Interviewer: The target is a bacterial HTH hxlR-type domain-containing protein, and the binder is a nanobody, numbered sequentially along its chain.

The target sequence: MKQQCFEDICGCTVESCPITYSMKMIGGKWRPIIIMRIAQNINRFGVLHRGIDGISKNMLTRELRDLEKNDIISRKIYAEIPPRVEYSLTKKGKTLVPVFDMLNDWALDYIK

The starting nanobody: QVQLQESGGGLVQAGGSLRLSCAASGSVSSDDPMGWYRQAPGKQREFVAISLERGTLYAGSVKGRFTISRDNAKNTVYLQMNSLEPEDTAVYYCNVVTDVGRYWGQGTQVTVSA

How does it sit?

Designer: Every structure and binding outcome here is computed, not measured. The nanobody lies mainly along the target's helical stretch from Lys91 to Asp105. In its CDR1, Asp31 and Asp32 form salt bridges with target Lys94. In CDR2, Glu53 pairs with target Lys91, while Ile50, Leu52 and Leu57 rest on target Pro98, Thr95 and Met102, respectively. Framework Tyr37 hydrogen-bonds to target Asp101, and Phe47 covers target Pro98 and Met102. CDR3 reaches across to target Ala39. This design is our first template, meaning the best so far, on which each mutant is built.

Interviewer: Take V97Y. The binder's Val97, in CDR3, packs against target Lys94 and the target's own Val97. How does the mutant stack up against the template?

Designer: Far behind it in predicted binding. No reliable pose emerges, so there are no new contacts to describe. Tyrosine's ring may be too large for the space valine occupies.

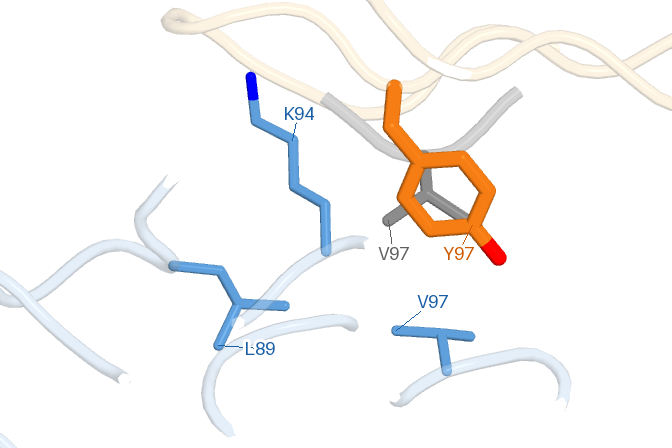
V97Y near target Leu89, Lys94 and Val97, with the old side chain gray, the new one orange and target residues blue. Dashes in these pictures mark polar contacts in a single prediction; the discussion ignores those that don't recur across predictions.

Interviewer: Say we put in D99F. The binder's Asp99, also in CDR3, only grazes target Ser88, Leu89 and Lys94. Gain, loss or no real change?

Designer: A large predicted loss, with no dependable placement. A bulky, greasy ring probably suits this partly polar edge poorly.

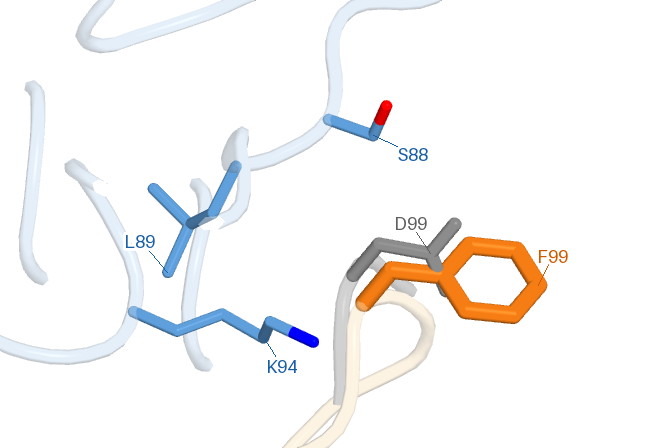
D99F beside target Ser88, Leu89 and Lys94.

Interviewer: What's your verdict on I50W, where the binder's isoleucine rests on target Pro98: help, hindrance or neither?

Designer: A predicted hindrance, and the pose becomes uncertain. Tryptophan can stack well on proline, but I suspect there isn't room here.

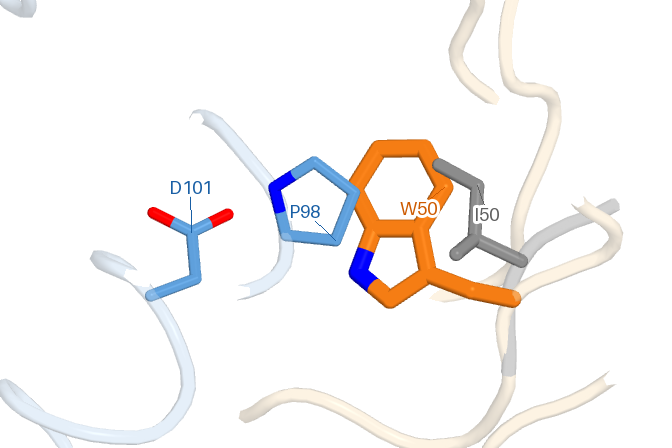
I50W with target Pro98 and Asp101.

Interviewer: In the binder, Pro33 of CDR1 packs on target Lys94 and Thr95, and Val100 of CDR3 brushes target Asn41. Is complex formation favoured by P33Y/V100I?

Designer: Strongly disfavoured in the prediction, with no convincing arrangement. Replacing a compact, rigid proline at a close contact could be disruptive, but I can't separate the two swaps.

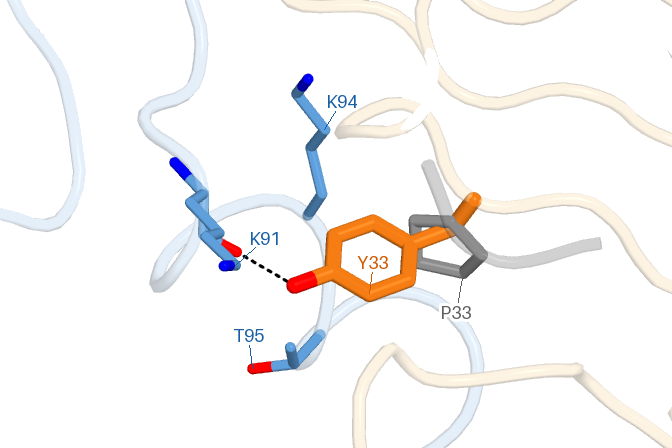
P33Y near target Lys91, Lys94 and Thr95.

Interviewer: The binder's Asp31 lies against target Lys91 as well as pairing with Lys94. With D31A, does the binder become less sticky?

Designer: Yes, it's predicted to be less sticky, and its position is unresolved. Alanine offers those lysines neither a charge nor a side-chain hydrogen bond, which may explain it.

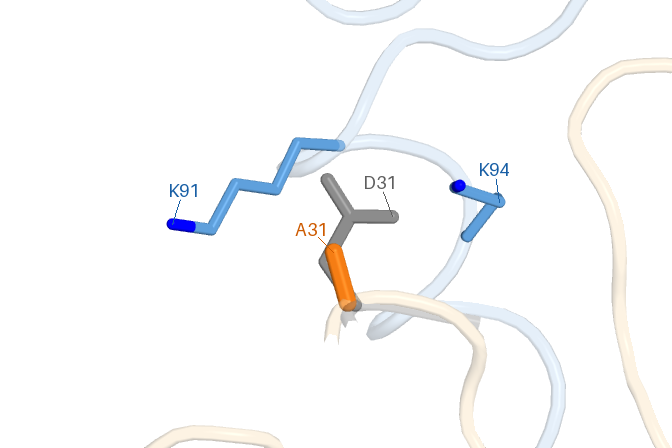
D31A beside target Lys91 and Lys94.

Interviewer: How does I50T compare with the template, again replacing the isoleucine on target Pro98?

Designer: It's ahead in predicted binding, so I50T becomes the template. Threonine still packs on Pro98. It keeps isoleucine's branched shape but is smaller and more polar, so it may fit more comfortably, though the contact alone doesn't explain the gain.

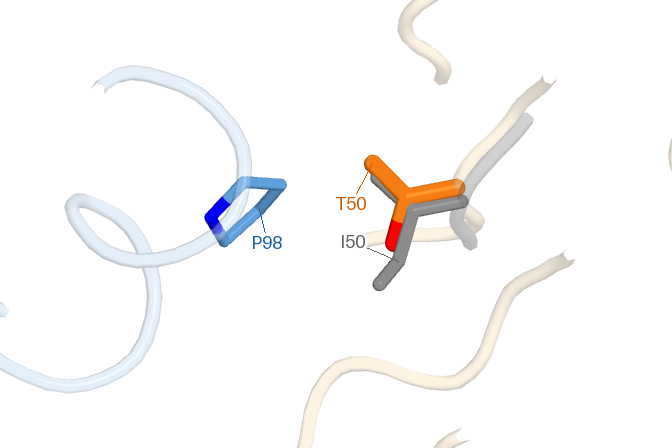
I50T against target Pro98.

Interviewer: Suppose we add Y58R/R102M. The binder's Tyr58, in CDR2, skims target Met102. Its Arg102, in CDR3, makes a backbone hydrogen bond with target Ala39, packs on Ala39 and Val97, and forms a salt bridge with Asp101. Gain or loss?

Designer: A large computed loss, without a trustworthy pose. Methionine cannot make that salt bridge, a plausible cause, although position 58 changes too.

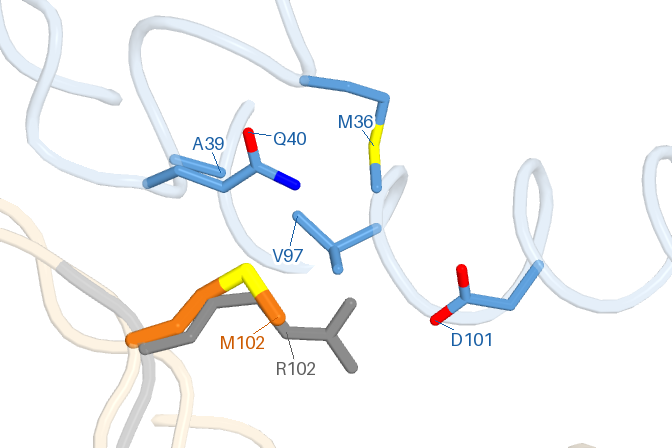
R102M among target Met36, Ala39, Gln40, Val97 and Asp101.

Interviewer: Does V100Q help or hinder, where the binder's valine just reaches target Asn41?

Designer: Neither, really, by prediction. Glutamine makes equally little contact with Asn41. A backbone hydrogen bond that this template has between binder Asp99 and target Leu89 disappears, without an evident net cost. We keep valine.

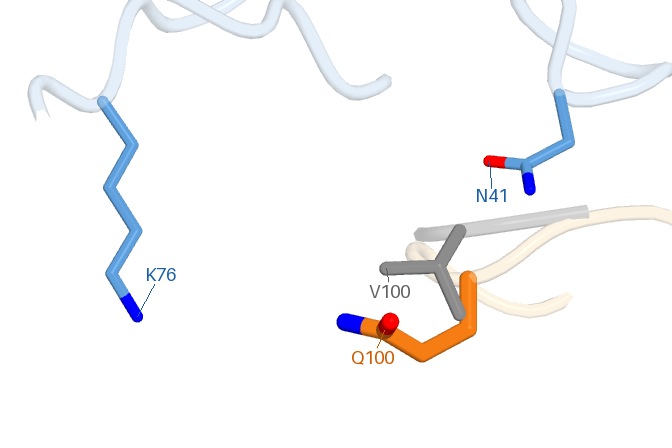
V100Q near target Asn41 and Lys76.

Interviewer: The binder's Leu57 packs on target Met102. Does L57F favour or disfavour the complex?

Designer: It's predicted to disfavour it. Phenylalanine hardly meets Met102 despite being larger. Leucine's branched tip seems to fit that methionine better than a flat ring does.

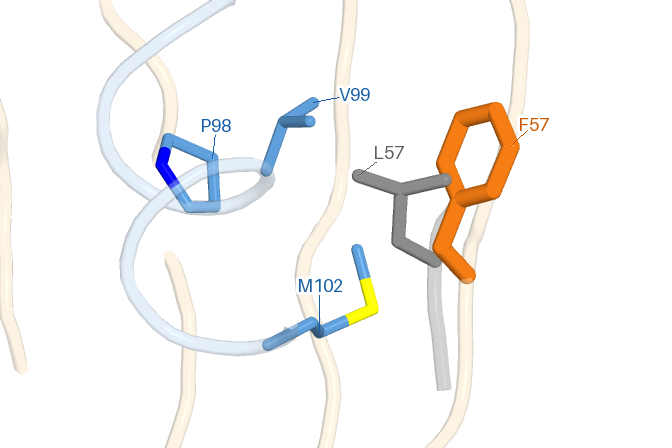
L57F near target Pro98, Val99 and Met102.

Interviewer: What about Y58K/D99V? The binder's Tyr58 grazes target Met102, and its Asp99 has that backbone bond to Leu89. Is the mutant less sticky?

Designer: Yes, it's modelled as less sticky. Lys58 remains marginal to Met102, while the new valine packs on target Lys94 and lacks the Leu89 bond. V100Q loses that bond without a clear penalty, so its absence isn't a full explanation, and either swap could be responsible.

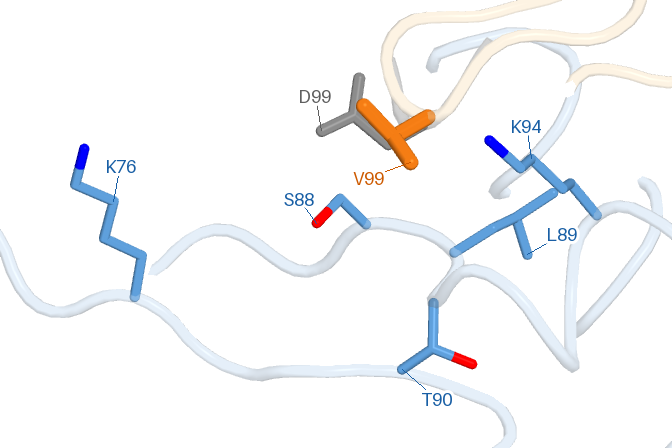
D99V among target Lys76, Ser88, Leu89, Thr90 and Lys94.

Interviewer: D31T/G101R replaces the binder's aspartate at target Lys91 and Lys94, and a CDR3 glycine that scarcely touches target Ala39. Where does it stand against the template?

Designer: Roughly level in predicted binding, so the template stays. Thr31 still packs on Lys91 and hydrogen-bonds to Lys94, and Arg101 packs on target Asn41. A neutral polar group may suffice at position 31, unless the arginine is masking a loss.

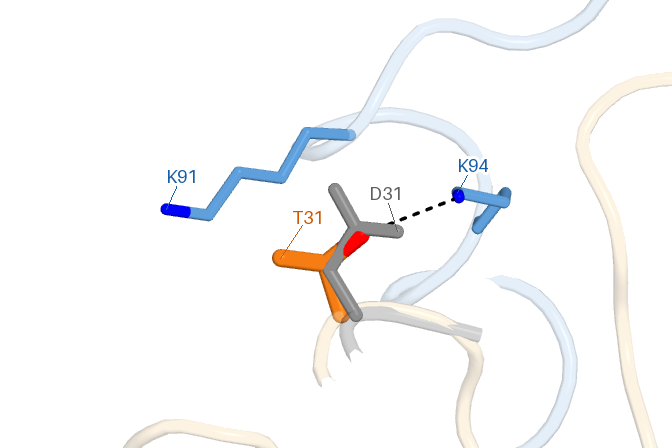
D31T beside target Lys91 and Lys94.

Interviewer: Say we introduce V97F/R102V. Both original binder residues touch target Val97, with the valine also on Lys94 and the arginine on Ala39 and Asp101. Gain, loss or no change?

Designer: A heavy predicted loss, and no credible docking. Added bulk at 97 and a missing charge at 102 could each contribute.

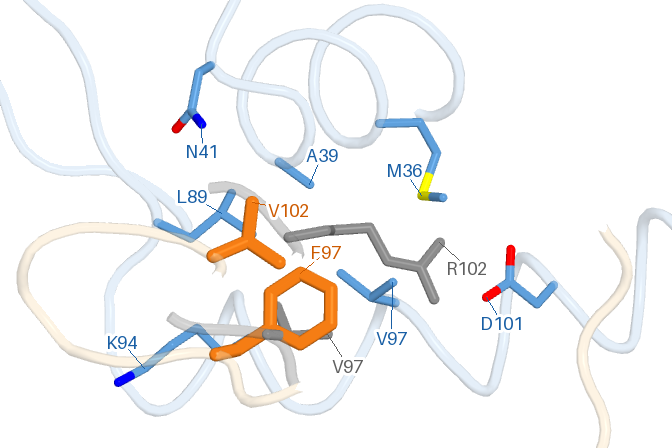
V97F/R102V among target Met36, Ala39, Asn41, Leu89, Lys94, Val97 and Asp101.

Interviewer: And your verdict on Y58R/V97S? The binder's tyrosine skims target Met102, and its valine sits against target Lys94 and Val97.

Designer: A hindrance, the prediction says. Arg58 stays peripheral, and serine keeps the contact with target Val97 but loses Lys94. Binder Pro33 picks up target Pro98, while binder Arg102 loses its backbone bond to Ala39. Serine may be too small to brace CDR3, though Y58R could share the blame.

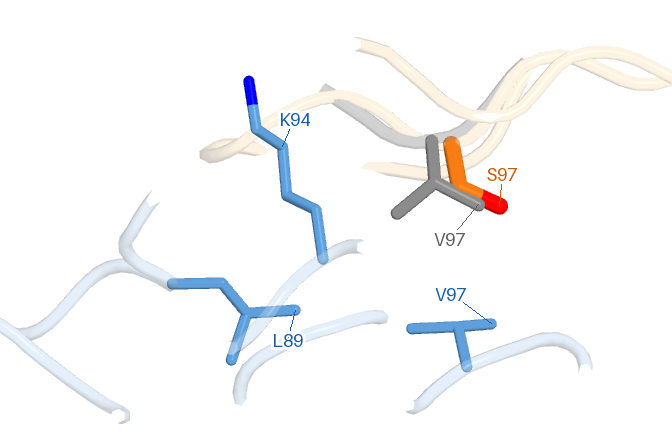
V97S near target Leu89, Lys94 and Val97.

Interviewer: Is complex formation favoured by D99Q, at the binder residue whose backbone bonds to target Leu89?

Designer: It's predicted to be essentially unaffected. Glutamine keeps that bond and adds packing on target Lys94. The aspartate's charge therefore seems dispensable, but the extra contact brings no clear benefit, and the template stands.

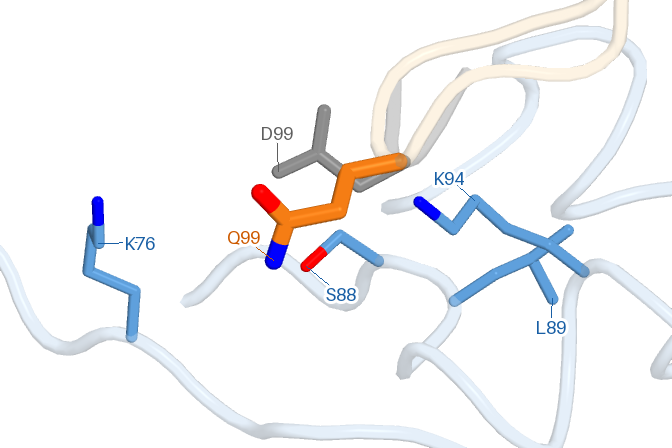
D99Q among target Lys76, Ser88, Leu89 and Lys94.

Interviewer: R102K replaces the binder's arginine that touches target Ala39, Val97 and Asp101. Does the binder get less sticky?

Designer: Yes, much less sticky in the prediction. Yet lysine keeps the backbone bond to Ala39, the packing on Val97 and the salt bridge, giving up only the packing on Ala39. That hardly explains so large a drop. Arginine's broad, flat guanidinium group may provide a fit that charge alone cannot.

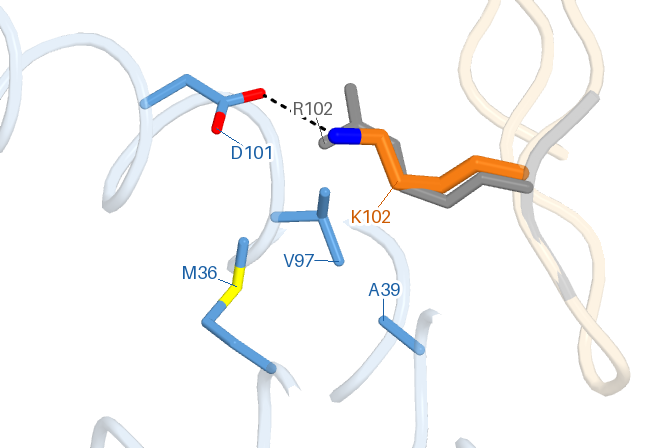
R102K with target Met36, Ala39, Val97 and Asp101.

Interviewer: How does V97F alone stack up, replacing the binder's valine against target Lys94 and Val97?

Designer: Far behind in predicted binding, with no settled pose. Phenylalanine fares like tyrosine, which points to the ring's bulk as the trouble and away from tyrosine's hydroxyl.

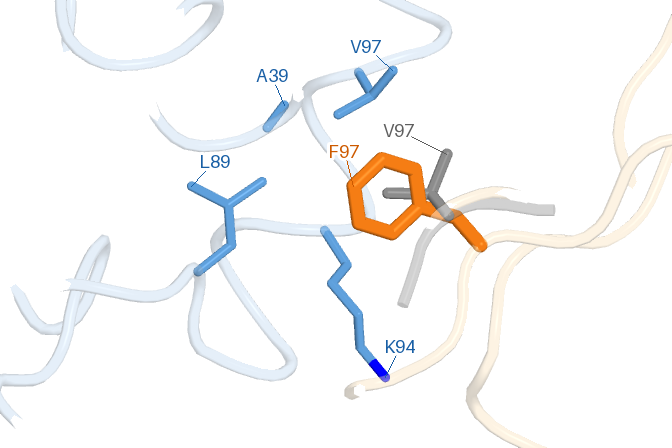
V97F near target Ala39, Leu89, Lys94 and Val97.

Interviewer: Consider D31E/R102S. The binder's aspartate pairs with target Lys94, and its arginine bridges target Ala39 and Asp101. Gain or loss?

Designer: A large predicted loss, and the binder can't be placed with confidence. Given R102K, removing arginine may be enough to cause it, so we learn little about glutamate at 31.

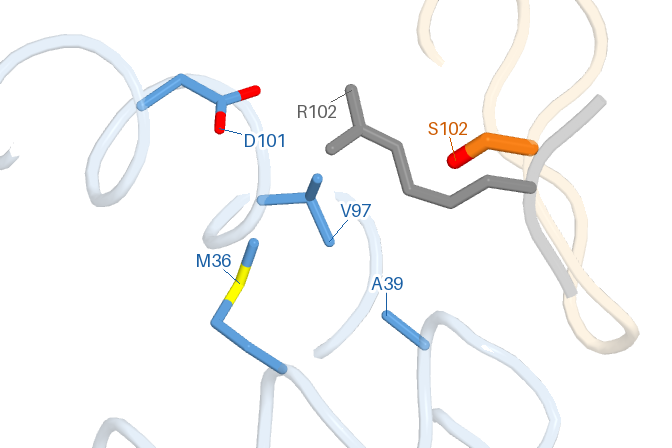
R102S near target Met36, Ala39, Val97 and Asp101.

Interviewer: Is V97F/V100T a help or a hindrance? The binder's Val97 packs on target Lys94 and Val97, and its Val100 brushes Asn41.

Designer: A severe predicted hindrance, again without a reliable pose. V97F does this by itself, and threonine at 100 doesn't rescue it.

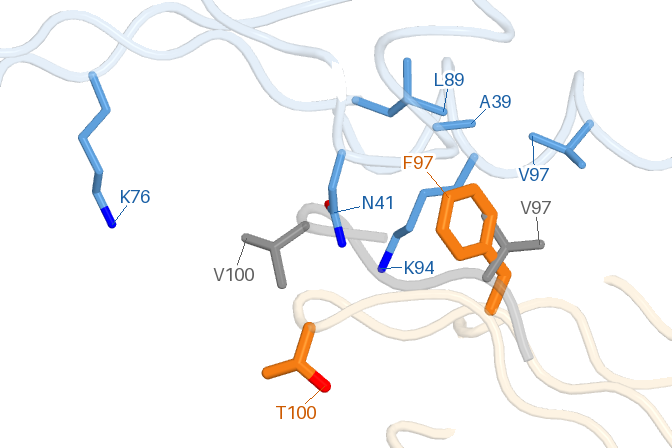
V97F/V100T among target Ala39, Asn41, Lys76, Leu89, Lys94 and Val97.

Interviewer: In the binder's CDR3, Thr98 lightly touches target Leu89 and Lys94, and Asp99 has its backbone bond to Leu89. Is the complex favoured or disfavoured by T98K/D99S?

Designer: Favoured in the prediction, and this becomes the template. Lys98 remains a glancing contact. Ser99 keeps the backbone bond and adds a side-chain hydrogen bond to Leu89's backbone. Binder Asp31 gains a hydrogen bond involving the backbone with target Lys94, and binder Val100 now packs on target Asn41 and Asn43. A short hydroxyl side chain may seat the loop more closely, but neither swap appears alone, so the credit belongs to the pair.

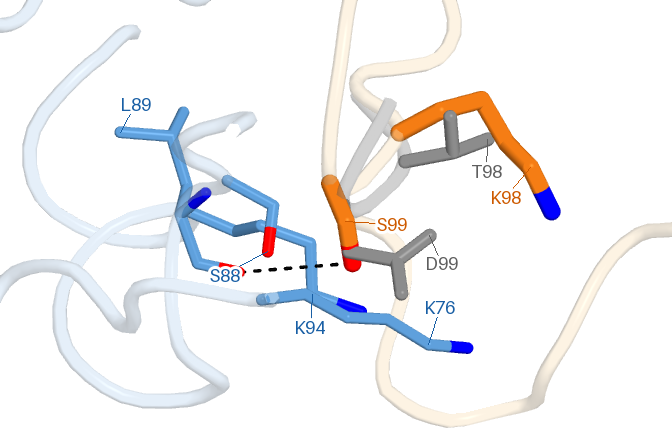
T98K/D99S beside target Lys76, Ser88, Leu89 and Lys94.

Interviewer: Which design is best overall?

Designer: The one carrying I50T/T98K/D99S. Its predicted binding is far better than the starting design's, although the modelled interface is only moderately confident.

Its sequence: QVQLQESGGGLVQAGGSLRLSCAASGSVSSDDPMGWYRQAPGKQREFVATSLERGTLYAGSVKGRFTISRDNAKNTVYLQMNSLEPEDTAVYYCNVVKSVGRYWGQGTQVTVSA

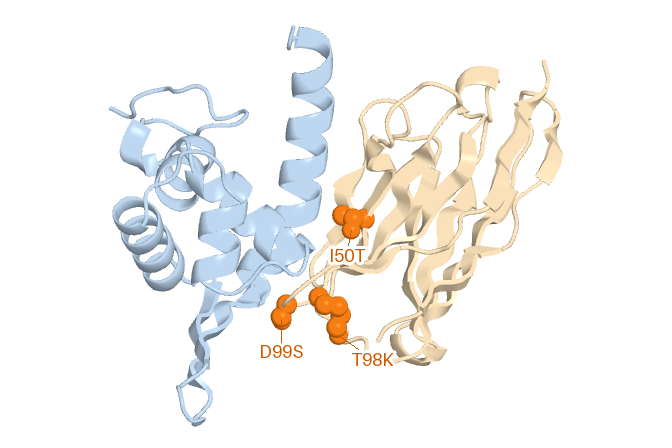
The whole final complex, with the target pale blue, the binder pale orange and side chains that differ from the start as orange spheres.

Interviewer: So what does this target want from a binder?

Designer: The predictions favour acidic or hydrogen-bonding partners for its Lys91 and Lys94, supplied by the binder's Asp31, Asp32 and Glu53. Along the same helix, they favour compact side chains: binder Val97 against target Lys94 and Val97, threonine at 50 on target Pro98, and leucine at 57 on target Met102. The binder's Pro33, Tyr37, Phe47 and Leu52 also carry the interface, though no swap tests any of them alone.

In CDR3, the predictions favour arginine at 102, linking target Ala39 and Asp101, where even lysine falls well short. They also favour serine at 99, bonded to target Leu89's backbone, at least alongside lysine at 98. Position 100 looks more tolerant, accepting glutamine. What they argue against is stripping the polar group from 31, replacing the arginine at 102, or putting aromatic rings at 50, 57, 97 or 99.